Side-chain edits in a minibinder designed against sarcosine oxidase subunit gamma

The starting design is a 63-residue minibinder with a helix followed by four strands. It has no well-defined position on its target, sarcosine oxidase subunit gamma from Pseudomonadota. All structures and outcomes described here are computed, and none was measured in a laboratory.

Target sequence: MSEAVSALNGAEYEGAVLVQDAGLQGMITLRGDLAGAALGKALHDLCSLAVPAPRRMTSAGTRSALWMSPDELLVLCPYGDAPRLASGLQAALAGEHALVATISDARAMFTLDGASLREVLAKLAPVDMAPGRIEPGEVRRTRLAQVAAAFWLEREGRARVVCFRSVARYVFDILSDAASPDAAVGVFDGR

Starting binder sequence: MSLKEVLEMIAEALEVNVTYFKAKSGVRRWIIPFRSKEGEHWALMLKVKGDKIEFRLYKLEEQ

Structure prediction before any mutation:
């Protein structure tokens, strides 16, 4: 087996905010009945996590569950734990209409650190980034420019972004560009 | 070669119309999404740095 590497091998850019490849992250997609007792129990017993409310996240230690859609969670954990936790969740949900899959190597994750991160994200996403409109613990599944992405605030001045690994360079470059001193609002309309 | 000439060459080669607007800082950045003749989703990023034009193409498949 090849050695695991994050999408951009730790790339970083210092501008109005610090943009970093987050490194290796455990990521599990969990689809199912988010209101069902079986899914809630499995998440609690195996991950020590509560099912988050819409557009929110829950956390326990190094693990988190992010609400992605009415039937989907993204579960975060240490990279090495993801296969074990995914297998456990799948086994616990075997009698359910559920899908559990490790997607750690199919996604890229970035961190944004700095007081200007709201302004940076507002340049790229159709999301109202003003205080009060999105707060720490809230998740948005949206797009950055032309590609699907999700992001959430862990605390004021700290956000994470996840996207498909195949577009990692694009996402890093547009985030870095939005954070650069010569950044300008571009026209993102493909027509 | 001027910026206009570069954009026209790229637009012709990619069969797209270029959309852009002026940067506040005098440095211009353009992100130009397009689809190839085969329907593939792409983005062209252009930056003007002094008298140089830098560009990069991104294939945006599997979004």
């Amino acid at each position: 087996m090849s050695e695991a590497v994050s999408a951009l091998n730790g790339a970083e850019y210092e501008g109005a905010v610090l943009v970093q490849d987050a490194g290796l992250q455990g990521m599990i997609t969990l689809r199912g009945d988010l209101a069902g007792a079986a899914l809630g129990k499995a998440l609690h017993d195996l991950c020590s996590l509560a099912v988050p409310a819409p557009r929110r996240m829950t956390s326990a230690g190094t693990r988190s569950a992010l609400w992605m859609s009415p039937d989907e969670l993204l579960v975060l954990c240490p990279y090495g734990d993801a296969p074990r936790l995914a297998s456990g969740l799948q086994a616990a949900l075997a009698g359910e209409h559920a899908l559990v899959a490790t997607i750690s190597d199919a996604r890229a994750m970035f961190t944004l650190d700095g007081a200007s991160l709201r302004e940076v994200l507002a340049k790229l996403a159709p999301v109202d980034m003003a205080p009060g409109r999105i707060e720490p613990g809230e998740v948005r599944r949206t797009r950055l420019a032309q590609v699907a992405a999700a992001f959430w605030l862990e605390r004021e001045g700290r956000a994470r972004v996840v996207c498909f690994r195949s577009v990692a360079r694009y996402v890093f470059d547009i985030l870095s560009d939005a954070a650069s001193p010569d950044a300008a609002v571009g026209v993102f309309d493909g027509r | 070669m001027s910026l206009k000439e570069v954009l026209e060459m790229i637009a012709e080669a990619l069969e797209v119309n270029v959309t852009y607007f002026k940067a506040k800082s005098g440095v211009r950045r353009w992100i130009i999404p397009f689809r190839s003749k085969e329907g593939e989703h792409w983005a062209l990023m252009l930056k003007v740095k002094g008298d140089k034009i830098e560009f990069r193409l991104y294939k945006l498949e599997e979004q």

Each mutant is made from the running best, initially the starting design, and compared with it. All edits are in the binder.

1. R56F is predicted to be deleterious. The edit replaces a long, positively charged side chain on strand 4 with an aromatic ring. Neither the starting design nor the mutant is placed reliably on the target, so no contact can be cited to explain the loss. The binder keeps R56.

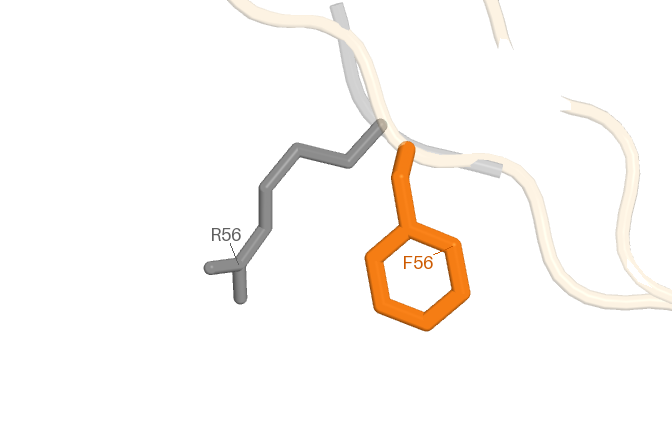
R56F, with the old binder laid onto the new pose and no target residue near enough to draw; close-ups show old side chains in gray, new ones in orange and target residues in blue. Each close-up shows one of several predicted models, with close polar atoms joined by dashes; a bond that most other predictions lack is treated as absent in the text.

2. K59E is predicted to be neutral. Reversing this charge on strand 4 leaves the binder's position as uncertain as before. The starting design remains the running best.

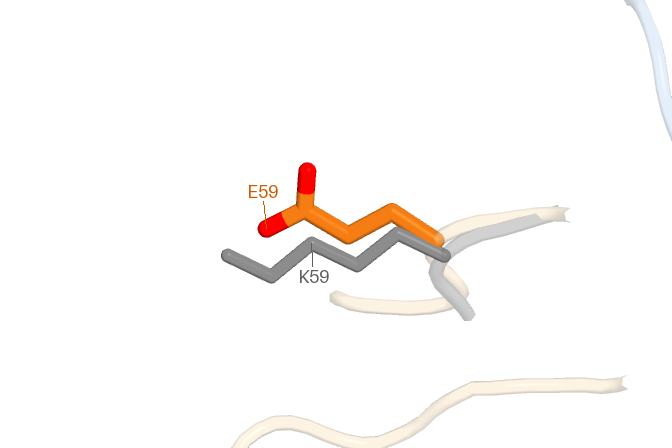
K59E, with no target residue close enough to be drawn.

3. H41Q/L60Y is disfavored by the calculation. An amide replaces an imidazole on strand 3, and a phenol ring replaces a branched aliphatic side chain on strand 4. There is still no dependable interface to interpret, and the effects of the two edits cannot be separated. Both are dropped.

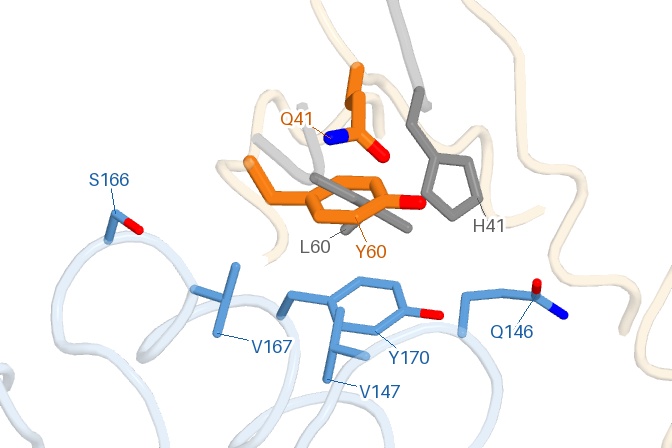
H41Q/L60Y, with target residues Q146, V147, S166, V167 and Y170.

4. F21Y gives a large predicted gain. The binder now adopts a defined position, in which Y21 on its first strand rests against target K123 and V185. Tyrosine keeps the aromatic ring and adds a hydroxyl, which may suit a partly polar site beside a lysine better than phenylalanine does. The hydroxyl shows no hydrogen bond to the target, however, so the contacts do not fully account for the size of the gain. This mutant becomes the running best.

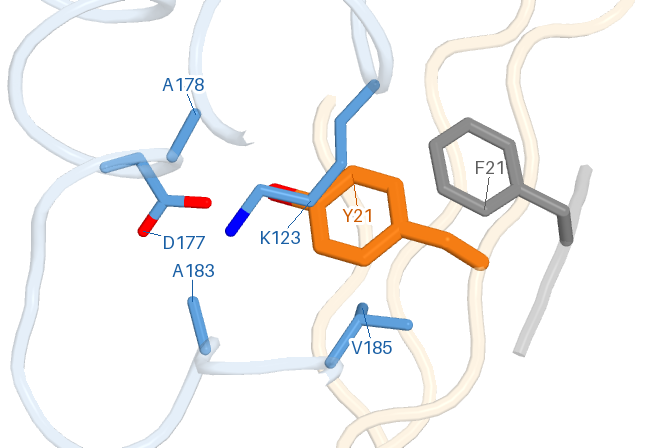
F21Y, with the old binder laid onto the new pose and target K123, D177, A178, A183 and V185 drawn.

5. R29K/I31V gives a large predicted loss. Both positions lie on strand 2. In the running best, binder R29 forms salt bridges with target D177 and D182, hydrogen bonds to S180 and lies against A183, while binder I31 meets the hydrophobic side chains of target A145, Y170 and I174. The mutant no longer has a reliable placement. Lysine keeps the charge but lacks the broad guanidinium group that can engage several partners, and valine is a carbon smaller than isoleucine. Either change could be responsible, and neither is kept.

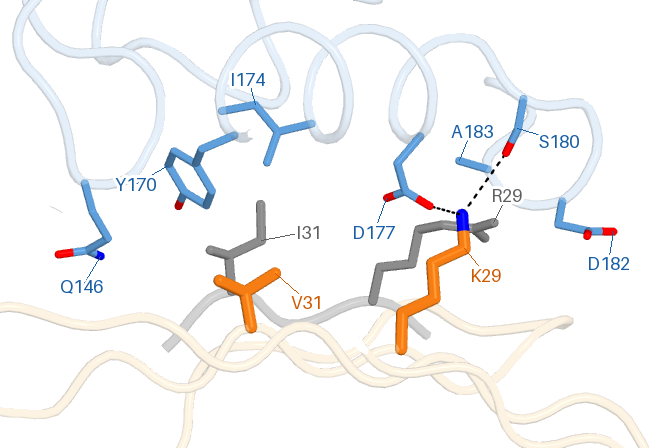
R29K/I31V, with target Q146, Y170, I174, D177, S180, D182 and A183.

6. With P33T, predicted affinity rises. Threonine contacts target Q146 from strand 2, as proline did. Nearby, binder N17 comes into contact with Q146 and binder L60 loses its contact with it. Proline lacks a backbone NH and fits poorly within a strand, whereas beta-branched threonine favors one, so the gain may come from a more regular sheet. The edit joins F21Y in the running best.

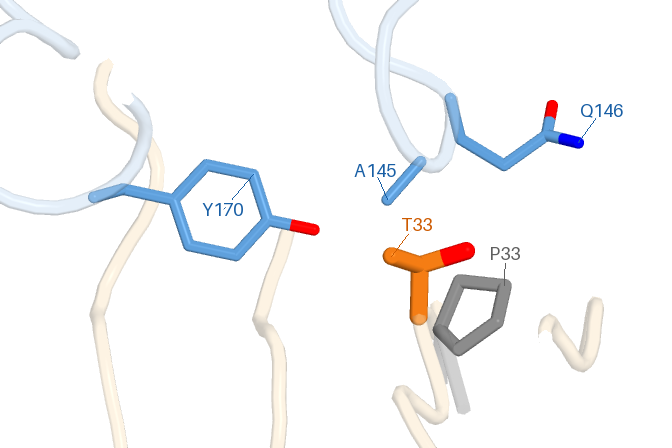
P33T, with target A145, Q146 and Y170.

7. V16S is strongly disfavored by the calculation. Neither valine nor serine at this strand 1 position makes a persistent contact with the target. Elsewhere, binder K49 loses a salt bridge with target D182, and binder Y21 gains a hydrogen bond to target D177. The effect is probably indirect: a small polar residue may support the binder's fold less well than a hydrophobic, strand-favoring one. Valine is retained.

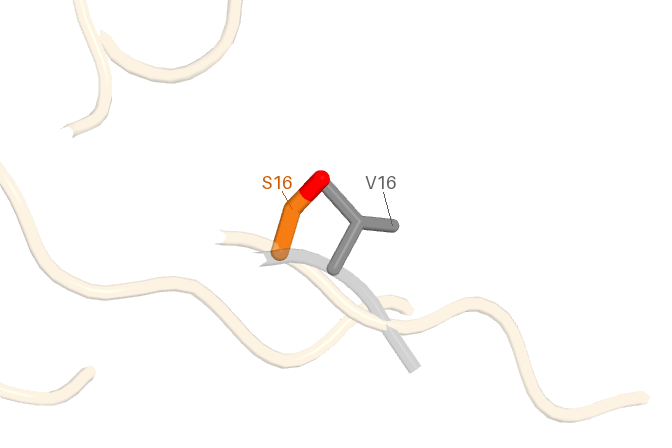
V16S, with no target residue within drawing range.

8. R29V is predicted to be deleterious. On strand 2 of the running best, arginine pairs with target D177 and D182, donates a hydrogen bond to the D182 backbone and contacts A183. Valine only grazes D177, and binder M45 also loses contact with target D173. A short nonpolar side chain cannot bridge these carboxylates or offset their charge, which plausibly explains the loss. The binder keeps R29.

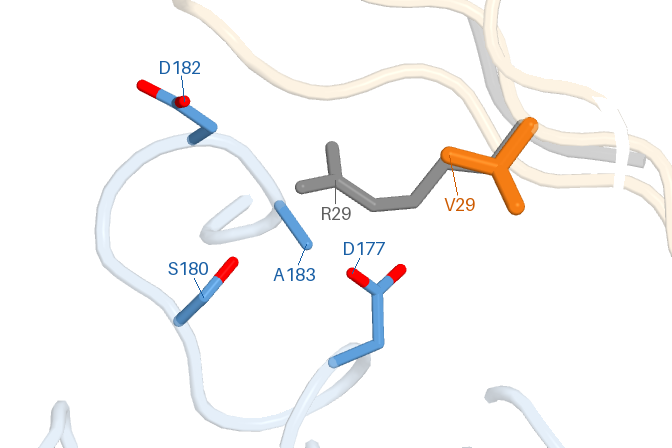
R29V, with target D177, S180, D182 and A183.

9. For N17Q/R56H, predicted affinity falls. The longer amide on strand 1 still contacts target Q146, but histidine on strand 4, shorter than arginine and mostly uncharged, gives up the salt bridge with target D173. The binder shifts. Its A23 leaves target A183, and its K24 loses both a backbone-to-backbone hydrogen bond with target A184 and contact with V185. Binder Y21 gains hydrogen bonds to target D177 and the A178 backbone. The missing salt bridge is a reasonable suspect, although neither edit is tested alone. Both are discarded.

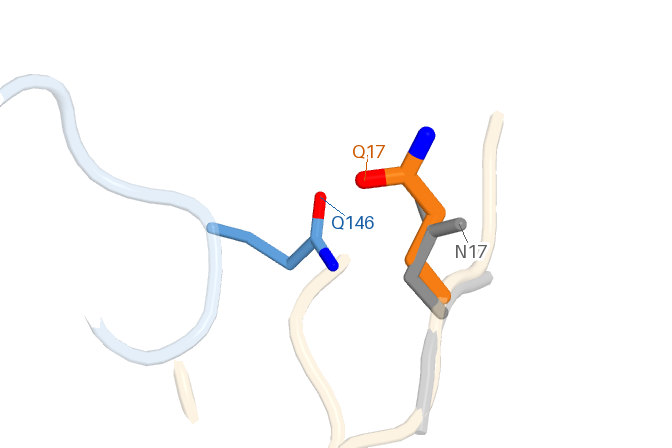
N17Q, with target Q146.

10. L60M is predicted to be strongly deleterious. Leucine on strand 4 sits against target V167 and Y170, whereas methionine keeps Y170 and reaches V147 in place of V167. Both side chains are hydrophobic and similar in size, which suggests that shape matters here: branched leucine may fit this patch more snugly than a flexible, linear chain. The running best is unchanged.

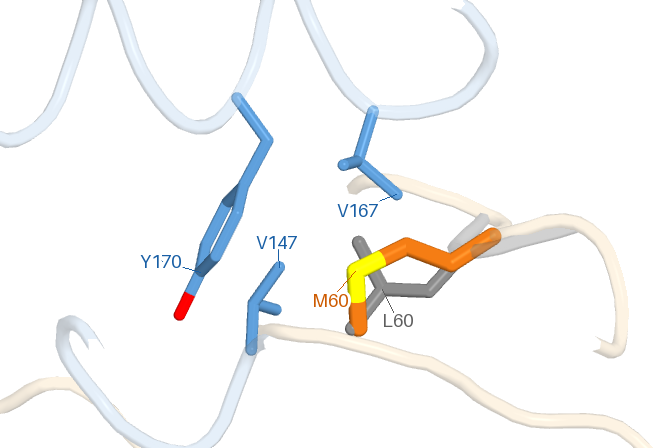
L60M, with target V147, V167 and Y170.

11. Y21D produces a large predicted loss. The tyrosine on strand 1 lies against target K123, while aspartate finds no lasting partner. The binder moves, and its A23 and K24 lose their hold on target A183, A184 and V185. An acid might seem a natural match for lysine, but this site appears to prefer a ring that can lie along the lysine's aliphatic stem. Given the earlier result with phenylalanine, both ring and hydroxyl seem to matter. Tyrosine stays.

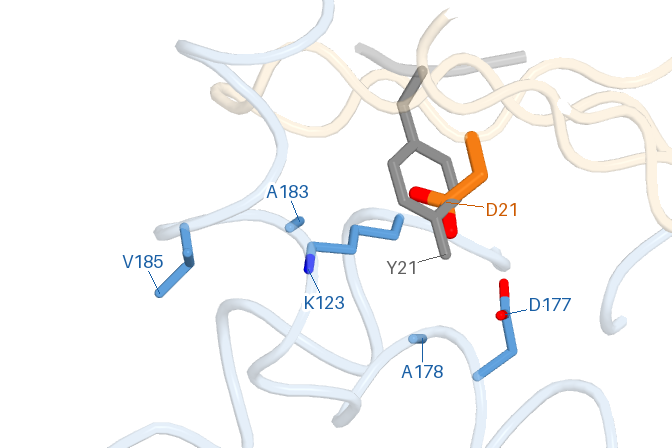
Y21D, with target K123, D177, A178, A183 and V185.

12. With Y58K, predicted affinity falls sharply. This strand 4 tyrosine contacts target R169, Y170 and D173 and hydrogen bonds to D173. The lysine mutant cannot be placed with confidence. Although lysine could in principle pair with D173, it removes a broad aromatic surface and may bring positive charge close to R169. The edit is rejected.

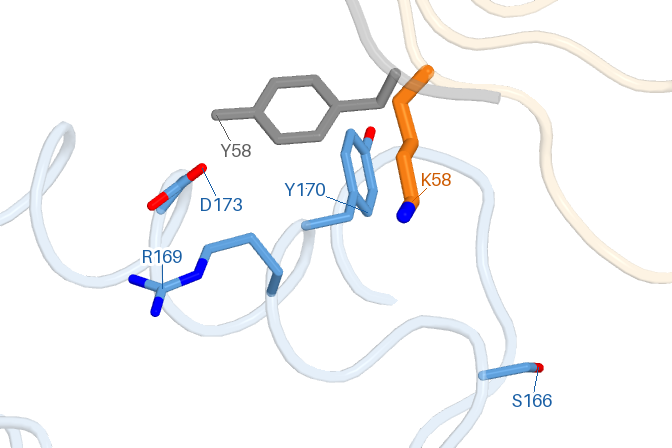
Y58K, with target S166, R169, Y170 and D173.

13. K24F/L60W is strongly disfavored by the calculation. In the running best, the binder's loop residue K24 shares a backbone hydrogen bond with target A184, contacts V185 and forms a salt bridge with D189, while binder L60 meets target V167 and Y170. The mutant has no settled position. Phenylalanine cannot make the salt bridge, and tryptophan may be too bulky for a site that already disfavors methionine, but the share of each is unknown. Neither edit is carried forward.

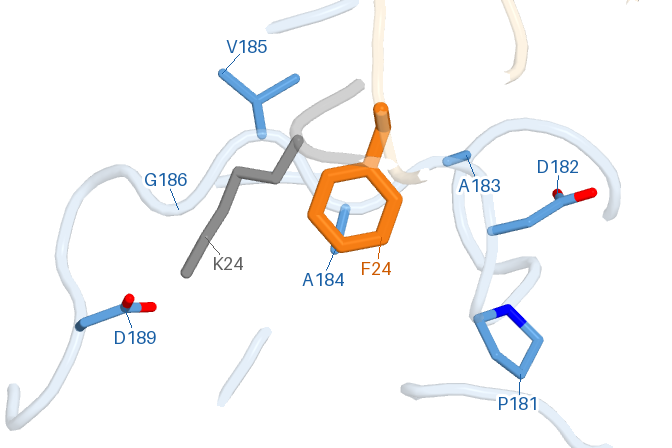
K24F, with the mutant laid onto the earlier design's pose and target P181, D182, A183, A184, V185, G186 and D189 drawn.

14. S36D/E62A is predicted to be beneficial. Position 36 on strand 2 has no sustained target contact before or after the edit. In the binder's C-terminal loop, alanine lightly brushes target S166, where glutamate had no regular partner. Elsewhere, binder S25 gains a contact with target D182. Together the edits relocate a negative charge without altering the net charge. These small contact changes do not clearly explain the gain, and neither edit can be credited alone. Both enter the running best.

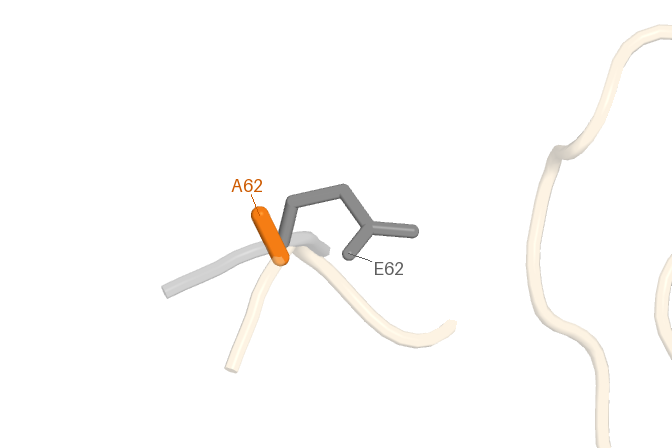
E62A, with no target residue near enough to draw.

15. M9R/V27I brings a large predicted loss. Position 9 in the helix engages the target in neither form, and isoleucine on strand 2 contacts target D182 as valine did. Binder K24, however, loses its backbone hydrogen bond with target A184 and its contacts with V185 and G186, while binder Y21 gains hydrogen bonds to target D177 and the A178 backbone. Arginine may disturb the packing of the helix, or the larger isoleucine may displace the neighboring loop. Neither edit is kept.

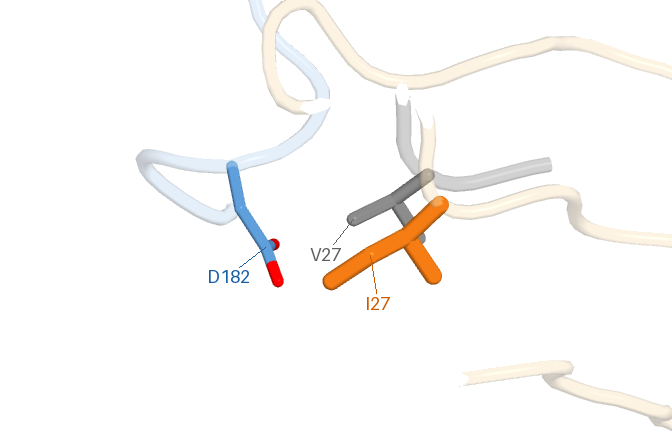
V27I, with target D182.

16. E8D/V27I is predicted to be strongly deleterious. Neither acid at helix position 8 has a stable target contact, and this time isoleucine loses the contact that valine makes with target D182. The binder shifts, detaching its A23 and K24 from target A183 through V185, while its Y21 gains a hydrogen bond to target D177. Since this mutant and the preceding one share V27I and a disturbed loop, extra bulk at position 27 is a plausible cause. It is not isolated, though, and aspartate is also a poorer helix former than glutamate. The running best stands.

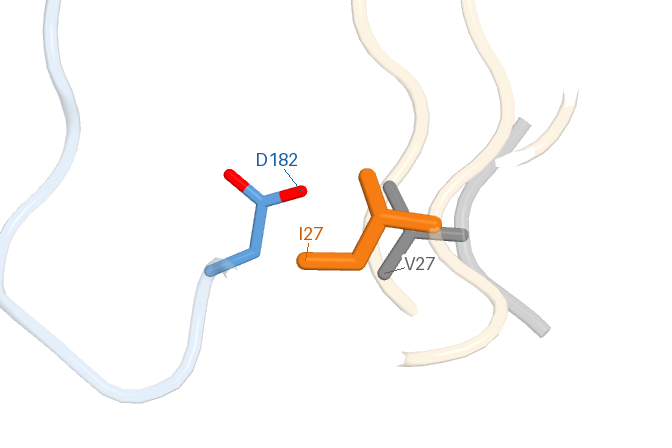
V27I in the E8D/V27I mutant, with target D182.

17. For K49H/Q63R, predicted affinity falls steeply. On strand 3, histidine picks up target F188, whereas lysine has no consistent contact in the running best. At the binder's C terminus, arginine loses the glancing contacts of glutamine with target V147, F164 and V167, a hydrophobic group that may be unreceptive to charge. Binder A23 and K24 again release target A183 through V185, and binder Y21 gains hydrogen bonds to target D177 and the A178 backbone. The new contacts apparently do not make up for those lost, whichever edit is responsible. Both are dropped.

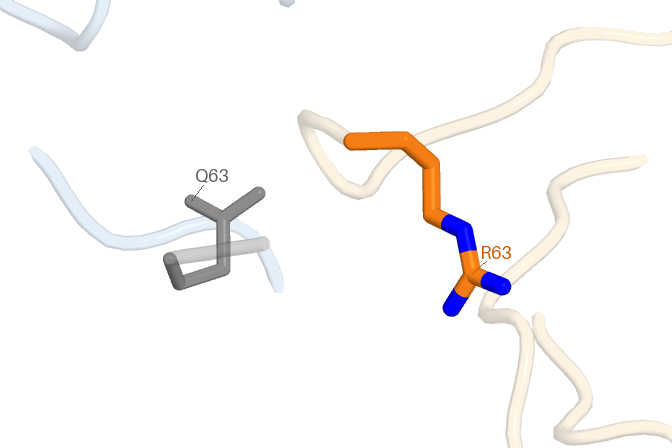
Q63R, with the old binder laid onto the new pose and no target residue close enough to be drawn.

18. V6I/V16S is strongly disfavored by the calculation. Helix position 6 has no lasting target contact with either side chain, and serine on strand 1 only skims target Q146. Binder N17, Y21 and K24 lose contact with target Q146, A178 and G186, respectively, although binder R29 gains a hydrogen bond to target S180. V16S alone gave a large predicted loss in an earlier design, so it may well suffice here, and the effect of V6I is unresolved. Neither edit is adopted.

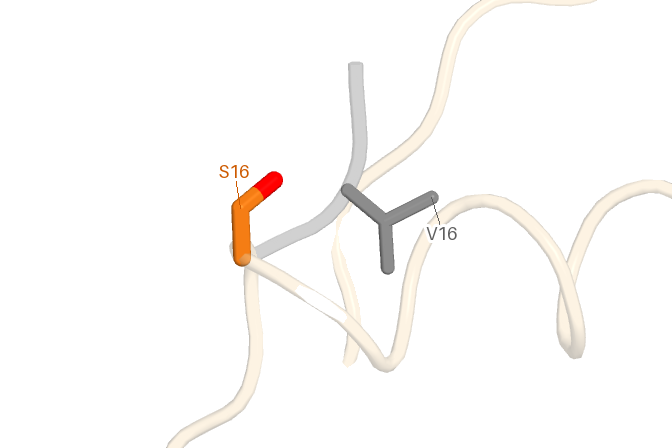
V16S, with the old binder laid onto the new pose and no target residue within drawing range.

The best design overall is mutant 14, which carries F21Y/P33T/S36D/E62A. It represents a large predicted gain over the starting design, and its interface is modelled with confidence.

Final binder sequence: MSLKEVLEMIAEALEVNVTYYKAKSGVRRWIITFRDKEGEHWALMLKVKGDKIEFRLYKLEAQ

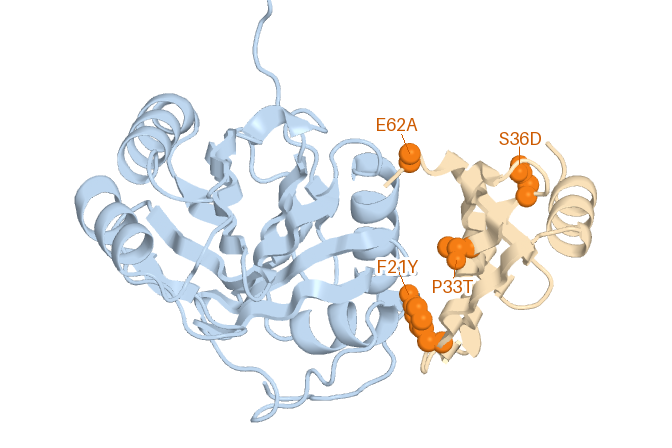
The final complex, with the target in pale blue, the binder in pale orange and the side chains that differ from the start as orange spheres.

Against this target, the predictions favor a sheet that presents positive charge beside closely fitted hydrophobic side chains. The target's acidic residues D173, D177 and D182 are met by binder R29, K47 and R56. Arginine is preferred at position 29, where it spans two carboxylates, and probably at 56. Around target Y170, the binder supplies I31, A43, Y58 and L60, with M45 against the nearby D173, I174 and D177. Single edits support tyrosine over lysine at 58, where it offers both a ring and a hydrogen bond, and leucine over methionine at 60.

The calculations also favor tyrosine at binder position 21, against target K123 and A178, and threonine over proline at 33, beside target Q146. Binder A23 and K24 are best kept along target A183 through G186, with the backbone hydrogen bond to A184 intact. Every mutant that loses this bond is disfavored, even when Y21 gains hydrogen bonds of its own. Binder D36 and A62 are supported only as a pair.

The predictions argue against serine in place of binder V16, even though that valine has no persistent target contact, and against trading either interface tyrosine for a charge simply because an opposite charge lies nearby. With less certainty, since the evidence comes from paired edits, they also discourage added bulk at binder positions 27 and 60.